The target was the hydrogenase transcriptional regulatory protein hupR1 from Fuerstiella marisgermanici.

Target sequence: MNDSMPRVLLLDDDASLLRALSRQLNEYGFDVTTSISAAEATAILGSTKIDALVCDNEMPGTTGFQFLAGIRTRFPDVKRFMLSGTILDRNAERAVAELGVTRVFHKPCDSQTLCAAIEASMNLTASPAPDAVI

Starting minibinder sequence: SRAPALLLRFIQARSRIKRMPPEARSDDLRIFRELVAALERELGVEIPPERVMQPNLTNEQLDEVVDFIAERTFQ

Co-folded model of the target and the binder:
Amino acid sequence: MNDSMPRVLLLDDDASLLRALSRQLNEYGFDVTTSISAAEATAILGSTKIDALVCDNEMPGTTGFQFLAGIRTRFPDVKRFMLSGTILDRNAERAVAELGVTRVFHKPCDSQTLCAAIEASMNLTASPAPDAVI
Amino acid sequence: SRAPALLLRFIQARSRIKRMPPEARSDDLRIFRELVAALERELGVEIPPERVMQPNLTNEQLDEVVDFIAERTFQ
């Protein structure tokens, strides 16, 4: 049983989006940390327990795909989500899924849809599938 | 108030438009302008129509409209 609010990291280079989205997720009941850069986000992941990461794909320098690939093995317990302002083609969607990204959302995405997906990912971790039980 | 949720959708609409070629933006600009109108009602403000109703808004003009409204919503 989780006794604390889920800790969510938002990574996006759009500061207005981070401010608006973090307010909504805080009101939903999440403990939200924001970052405008991949380097800062990596430092946060290394120093703070984060339950879920929501990562924008369209960032200068490092795409969300590149970032999520780079942290996959380092932070395997962090549930990873992607926000995309562009529609991914079938090959890109498969590649994101092969990284173990829980879900991709297309902008505009309302905060309730995002929050429900994050909550669902936490509940599935707390109740493993029967075929995973020995 | 519905202003925070409308603002989130509005900011995301701007971001989507900026990634589209100009000739593909007309439907998304209509939605953007509807969101401006909704936010004007919620906040009790008015943006000069010439800043919003132009057939083509540059990325800078889109950002200026968003900044104007966001400043009033977050304060």

All structures and effects on binding described here were computed, and none was measured.

## Mutant 1: R19->Q

Binder R19, in the first helix, lay against target E58 and G85, forming a salt bridge with E58 close to the positively charged target K107. In the R19->Q variant, the predicted interaction with the target was greatly strengthened. The glutamine packed against target E58 and T86, and binder S15 gained contact with target K107. Relief of the repulsion from that lysine may have outweighed the lost salt bridge. This mutant became the running best.

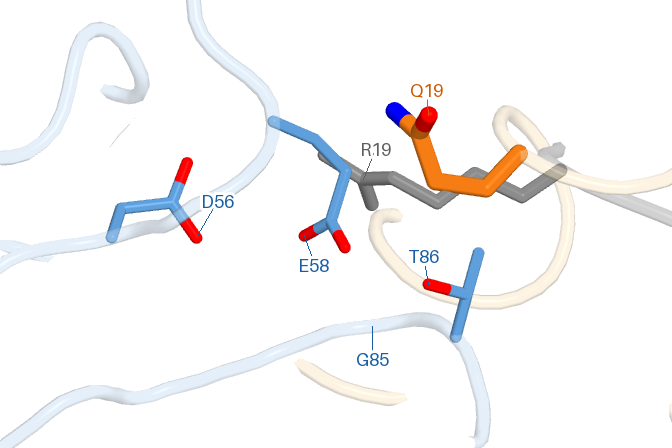
R19->Q beside target E58, G85 and T86, with the old side chain in gray, the new one in orange and target residues in blue. Throughout, dashed lines are the polar contacts of just the one model drawn; the text counts only contacts that most of the models share.

## Mutant 2: A13->Q

Binder A13, also in the first helix, had no steady contact with the target. According to the structural model, A13->Q increased binding. The glutamine only grazed target P108, so the contacts offered little explanation for the gain. The edit was carried forward.

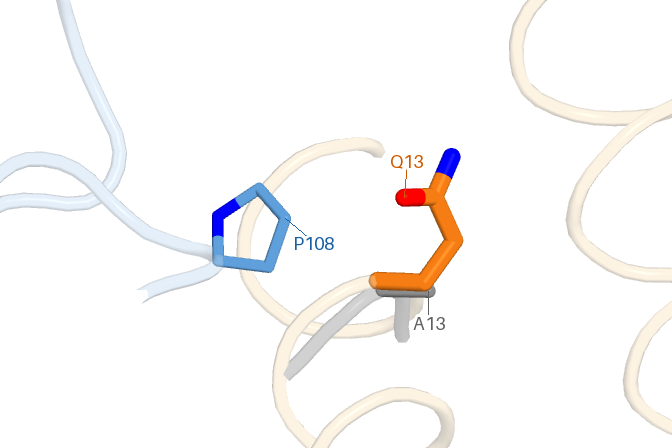
A13->Q near target P108.

## Mutant 3: L8->I and Q19->M

Binder L8 packed against A20 and L21 on a target helix, while binder Q19 met the target loop residues E58, G85 and T86. Once both edits were adopted, the binder was predicted to bind far more loosely. The isoleucine kept the leucine's partners and added target Q24, but the methionine made no steady contact. Losing a polar side chain at those loops may have been costly, although the effect of the branched isoleucine could not be separated from it. Neither edit was kept.

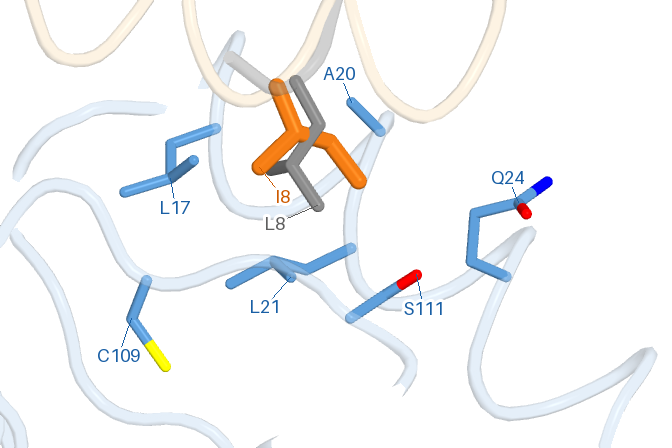
L8->I among target L17, A20, L21 and Q24.

## Mutant 4: I11->A

Binder I11 rested on S16 and L17 of the same target helix. Probably, I11->A left the binder binding much less tightly. The alanine retained only target L17, while binder S15 and R16 gained hydrogen bonds to target K107. These apparently did not offset the smaller nonpolar surface in this design, and the edit was dropped.

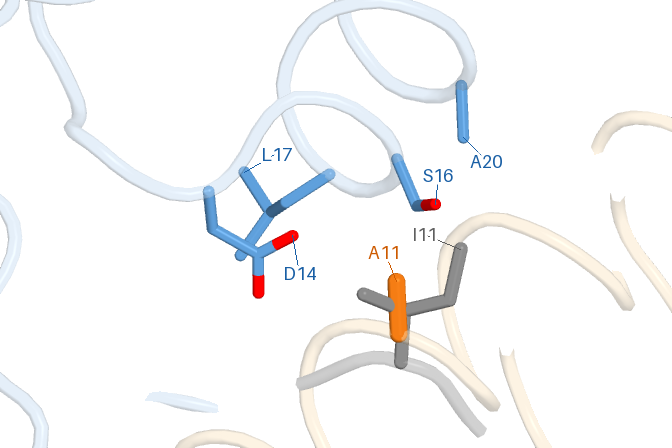
I11->A facing target D14, S16, L17 and A20.

## Mutant 5: R14->L and Q19->Y

Binder R14 formed a salt bridge with target D14, and binder Q19 lay against target E58, G85 and T86. For the double mutant, predicted affinity was far lower than for the running best. The leucine had no steady contact. The tyrosine packed on target E58 and hydrogen-bonded to its backbone, but no longer met G85 or T86. Leaving target D14 without its positive partner was a plausible cause, though either edit could have contributed. Both were discarded.

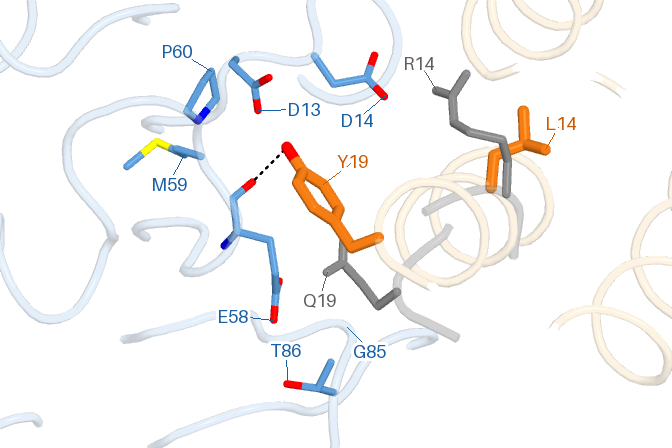
R14->L and Q19->Y near target D14, E58, G85 and T86.

## Mutant 6: R9->Q and Q12->M

Binder R9 packed against target P108. Binder Q12 touched target K107 and P108 and hydrogen-bonded to the backbone of target C109. With R9->Q and Q12->M, the binder was expected to bind more readily. Q9 took over the hydrogen bond to C109, and M12 packed against target L83, K107, P108 and C109. The pair seemed to divide the work, with an amide satisfying the loop backbone and a flexible, nonpolar side chain filling the space beside it. Neither could be credited alone, and both entered the running best.

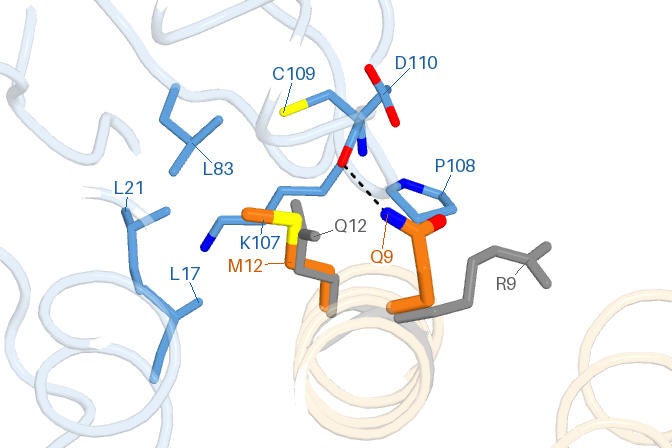
R9->Q and Q12->M with target L83, K107, P108 and C109.

## Mutant 7: I11->A

Binder I11, still against target S16 and L17, was again shortened, this time with Q9 and M12 present. In this I11->A variant, the modelled interaction was greatly weakened. The alanine again kept only target L17. Binder M12 also reached L17, but binder Q19 lost target G85 and T86, suggesting that the smaller side chain altered how the helix sat along the site. The running best was unchanged.

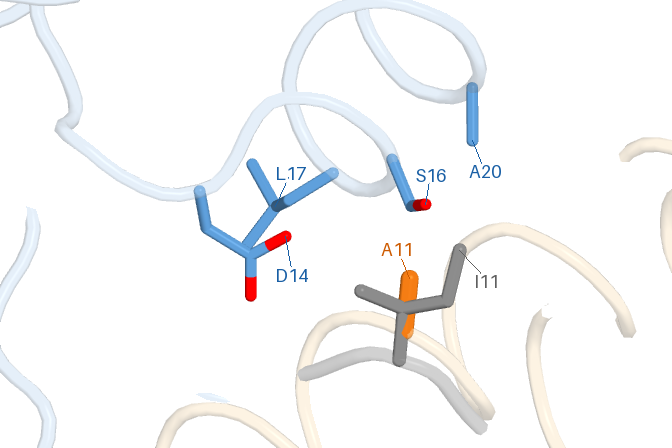
I11->A beside target S16 and L17.

## Mutant 8: F10->L and Q13->R

Binder F10 had no steady target contact, and binder Q13 just brushed target P108. According to the structural model, F10->L with Q13->R decreased binding. The leucine stayed off the target, the arginine packed on P108, and binder S15 gained a hydrogen bond to target K107. These contacts did not explain the decline. Added positive charge near K107 or altered packing within the binder might have been responsible. The pair was not retained.

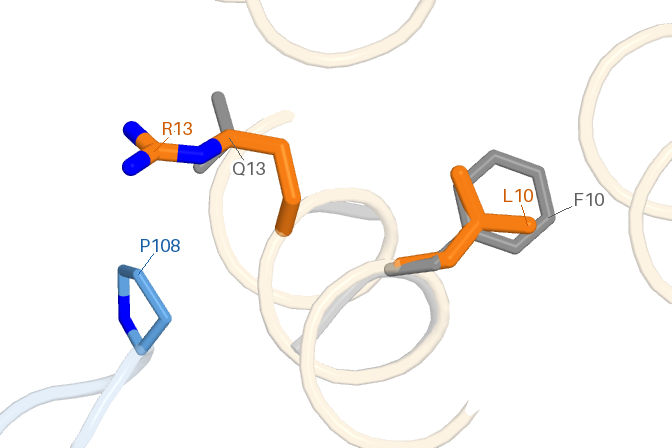
F10->L and Q13->R with target P108.

## Mutant 9: L6->I

Binder L6, early in the first helix, made no steady contact with the target. Once L6->I was adopted, the binder was predicted to bind about as before. The isoleucine was likewise out of contact, consistent with a conservative exchange away from the interface. The running best kept L6.

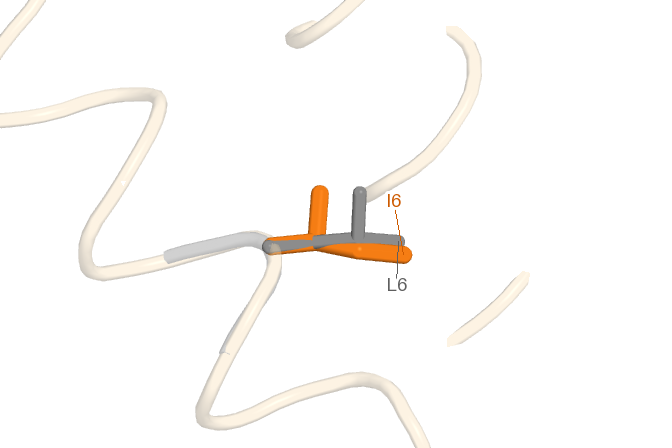
L6->I, with no target residue close enough to be drawn.

## Mutant 10: A5->F and R16->E

Binder A5 lightly touched target Q24, and binder R16 skimmed target G85, K107 and P108. Probably, A5->F with R16->E left the binder binding far less tightly. The model could not place this mutant on the target with confidence, so its contacts were unknown. A bulky ring might have crowded Q24, or the charge reversal might have unsettled the loop-facing part of the helix. Both edits were set aside.

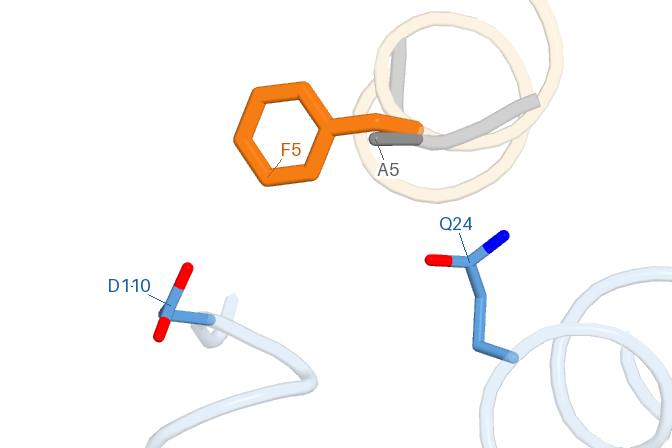
A5->F near target Q24 and D110, with the mutant laid onto the earlier design's pose.

## Mutant 11: F10->A and I11->A

Binder F10 lacked steady target contacts, whereas its neighbor I11 packed against target S16 and L17. For the double alanine mutant, computed affinity was higher than for the running best. A10 remained off the target and A11 kept L17. Binder L7 gained target A20, and binder L8 and M12 both gained target L17, although M12 lost target L83.

I11->A alone had been strongly unfavorable in the same background, so its effect depended on position 10. Removing both large side chains may have let the binder helix settle closer to the target helix. F10->A was not tested alone. The pair was carried forward.

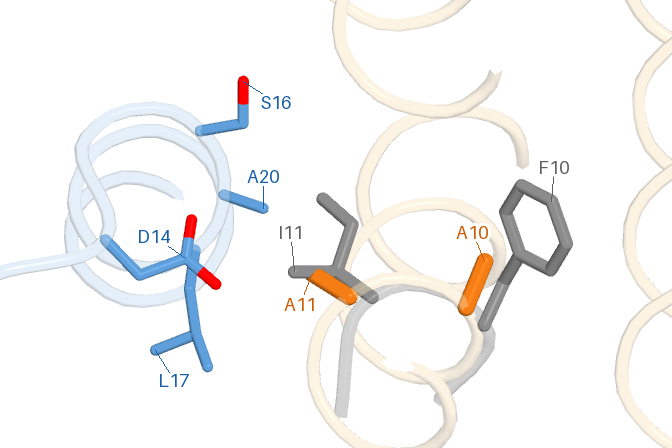
F10->A and I11->A with target D14, S16, L17 and A20.

## Mutant 12: R16->P

Binder R16 made only glancing contact with target G85, I87, K107 and P108. With R16->P, the binder was expected to bind much less readily. No reliable bound arrangement emerged. Proline lacks the backbone NH needed for helical hydrogen bonding, so it probably distorted the helix that carried most of the interface. The edit was dropped.

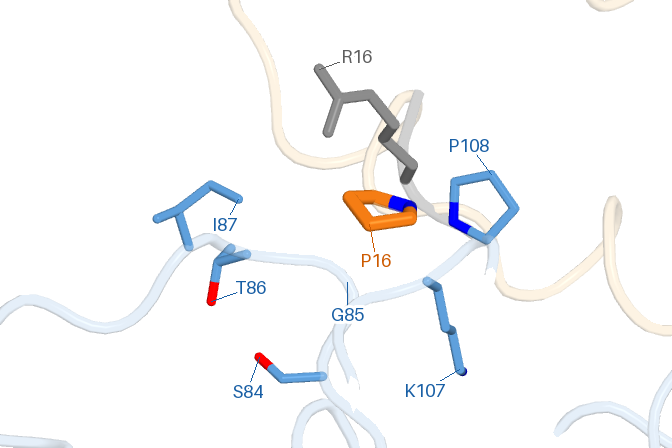
R16->P near target G85, I87, K107 and P108, with the mutant laid onto the earlier design's pose.

## Mutant 13: F74->I

Binder F74, in the C-terminal loop, packed against target R19, A20 and R23, and its backbone hydrogen-bonded to target R19. In the F74->I variant, the predicted interaction was weakened. The isoleucine only grazed target R23, and the hydrogen bond was gone. A flat aromatic ring probably suited the arginine side chains better than a shorter, branched group did. F74 was retained.

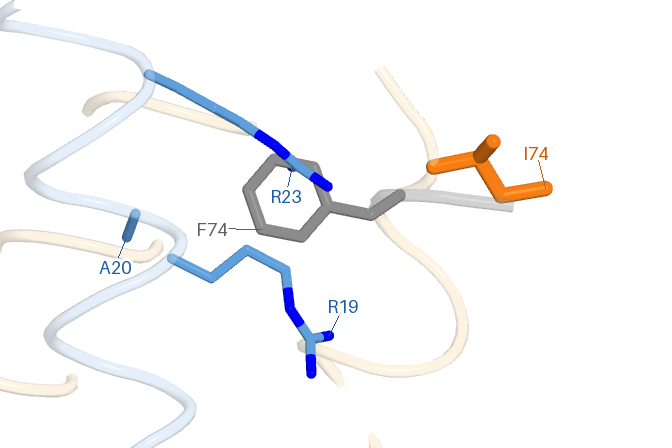
F74->I beside target R19, A20 and R23.

## Mutant 14: Q9->L

Binder Q9 hydrogen-bonded to the backbone of target C109. According to the structural model, Q9->L sharply decreased binding. The leucine, whose side chain cannot form hydrogen bonds, made no steady contact. This single edit suggested that the bond to C109 was an important anchor, and the running best kept Q9.

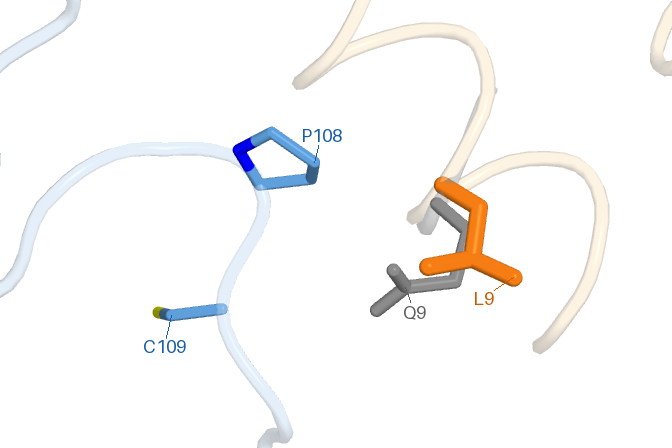
Q9->L next to target P108 and C109.

## Mutant 15: P4->L

Binder P4, at the start of the first helix, packed against target R23. Once P4->L was adopted, the binder was predicted to bind more loosely. The leucine kept R23 and added target A20, so lost contacts did not account for the result. Proline often suits the first turn of a helix and may have helped to hold its shape. The edit was not kept.

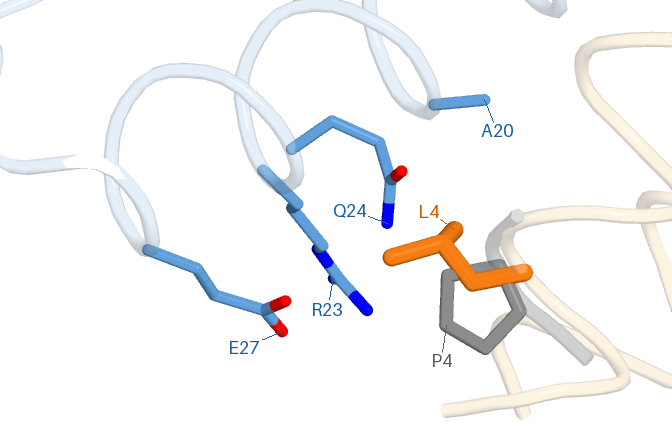
P4->L near target A20, R23, Q24 and E27.

## Mutant 16: F74->Q

Binder F74, which covered target R19, A20 and R23, was this time exchanged for a polar residue. Probably, F74->Q left the binder binding less tightly. The glutamine merely brushed the target arginines, the backbone hydrogen bond disappeared, and binder L8 lost target L17. Together with the isoleucine result, this pointed to a preference for a broad aromatic surface. The running best stood.

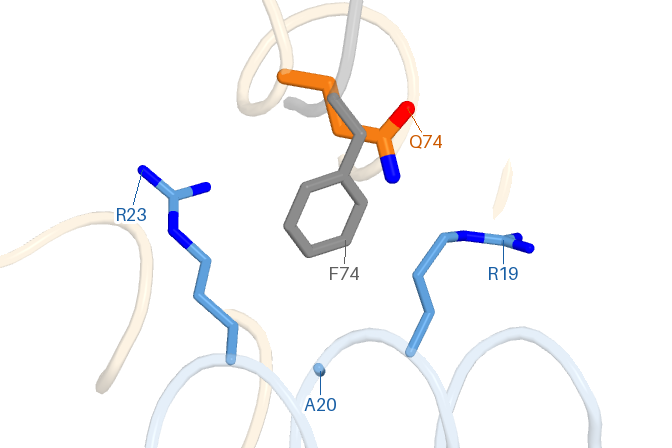
F74->Q with target R19, A20 and R23.

## Mutant 17: R14->Y

Binder R14 still held its salt bridge with target D14. For R14->Y, modelled affinity was far lower than for the running best. The tyrosine scarcely reached D14, and binder M12 lost target L17. In agreement with the earlier mutant containing R14->L, this suggested that the aspartate needed a positive partner, which a large neutral side chain could not replace. R14 was kept.

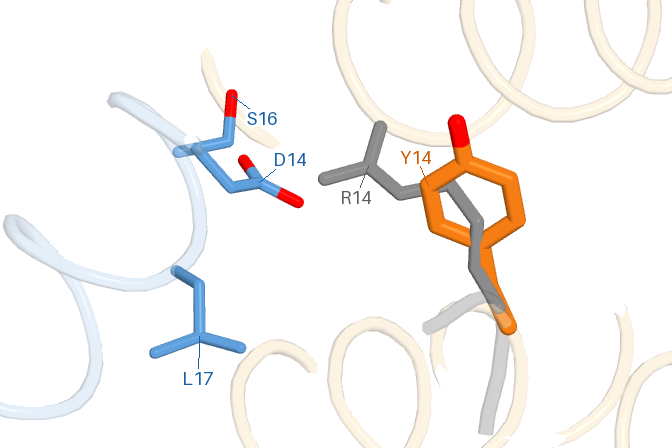
R14->Y near target D14, S16 and L17.

## Mutant 18: L7->K and R16->L

Binder L7 packed against target A20, and binder R16 lay loosely along target G85, I87, K107 and P108. With L7->K and R16->L, the binder was expected to bind far less readily. The lysine only skimmed A20, and the leucine packed on G85. Elsewhere, binder L8 lost target L17, binder Q19 lost target G85, and binder F74 lost target A20. A charge beside the nonpolar patch may have loosened the fit, but the loss of R16 could also have contributed. Neither edit was carried forward.

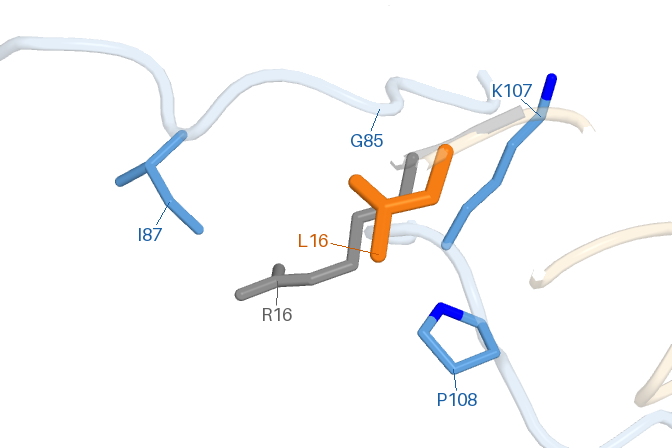
R16->L near target G85, I87, K107 and P108.

## Final design

Mutant 11 was the best design overall. It carried R9->Q, F10->A, I11->A, Q12->M, A13->Q and R19->Q, had a confidently modelled interface, and was predicted to bind far better than the starting design.

Final sequence: SRAPALLLQAAMQRSRIKQMPPEARSDDLRIFRELVAALERELGVEIPPERVMQPNLTNEQLDEVVDFIAERTFQ

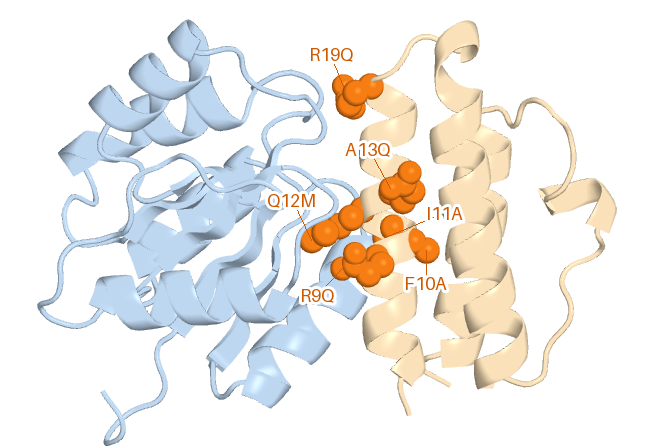
The final complex, with the target in pale blue, the binder in pale orange and the side chains that differ from the start as orange spheres.

The predictions favored a binder helix with a nonpolar face against target L17, A20 and L21, supplied by binder L7, L8, A11 and M12. Alanine at position 11 was favored only together with alanine at position 10. Along the target loop from K107 to C109, the preferred combination was methionine at binder position 12 for packing and glutamine at position 9 for a backbone hydrogen bond.

Around this core, the models favored arginine at binder position 14 opposite target D14, and neutral, polar glutamine at position 19 beside target E58 and G85. They also favored an aromatic ring at binder position 74 against target R19, A20 and R23, proline at position 4 and, less explicably, glutamine at position 13. Binder S15 and D67 added hydrogen bonds to target K107 and S16, respectively, but were never varied.

The predictions argued against arginine at binder position 19 near target K107, leucine at position 9, loss of the charge at position 14 or the ring at position 74, and proline at position 16. Every mutant lacking binder R16 fared much worse, although only the proline was tested alone. Added contacts were not enough by themselves, since several mutants gained them and were still predicted to bind more weakly.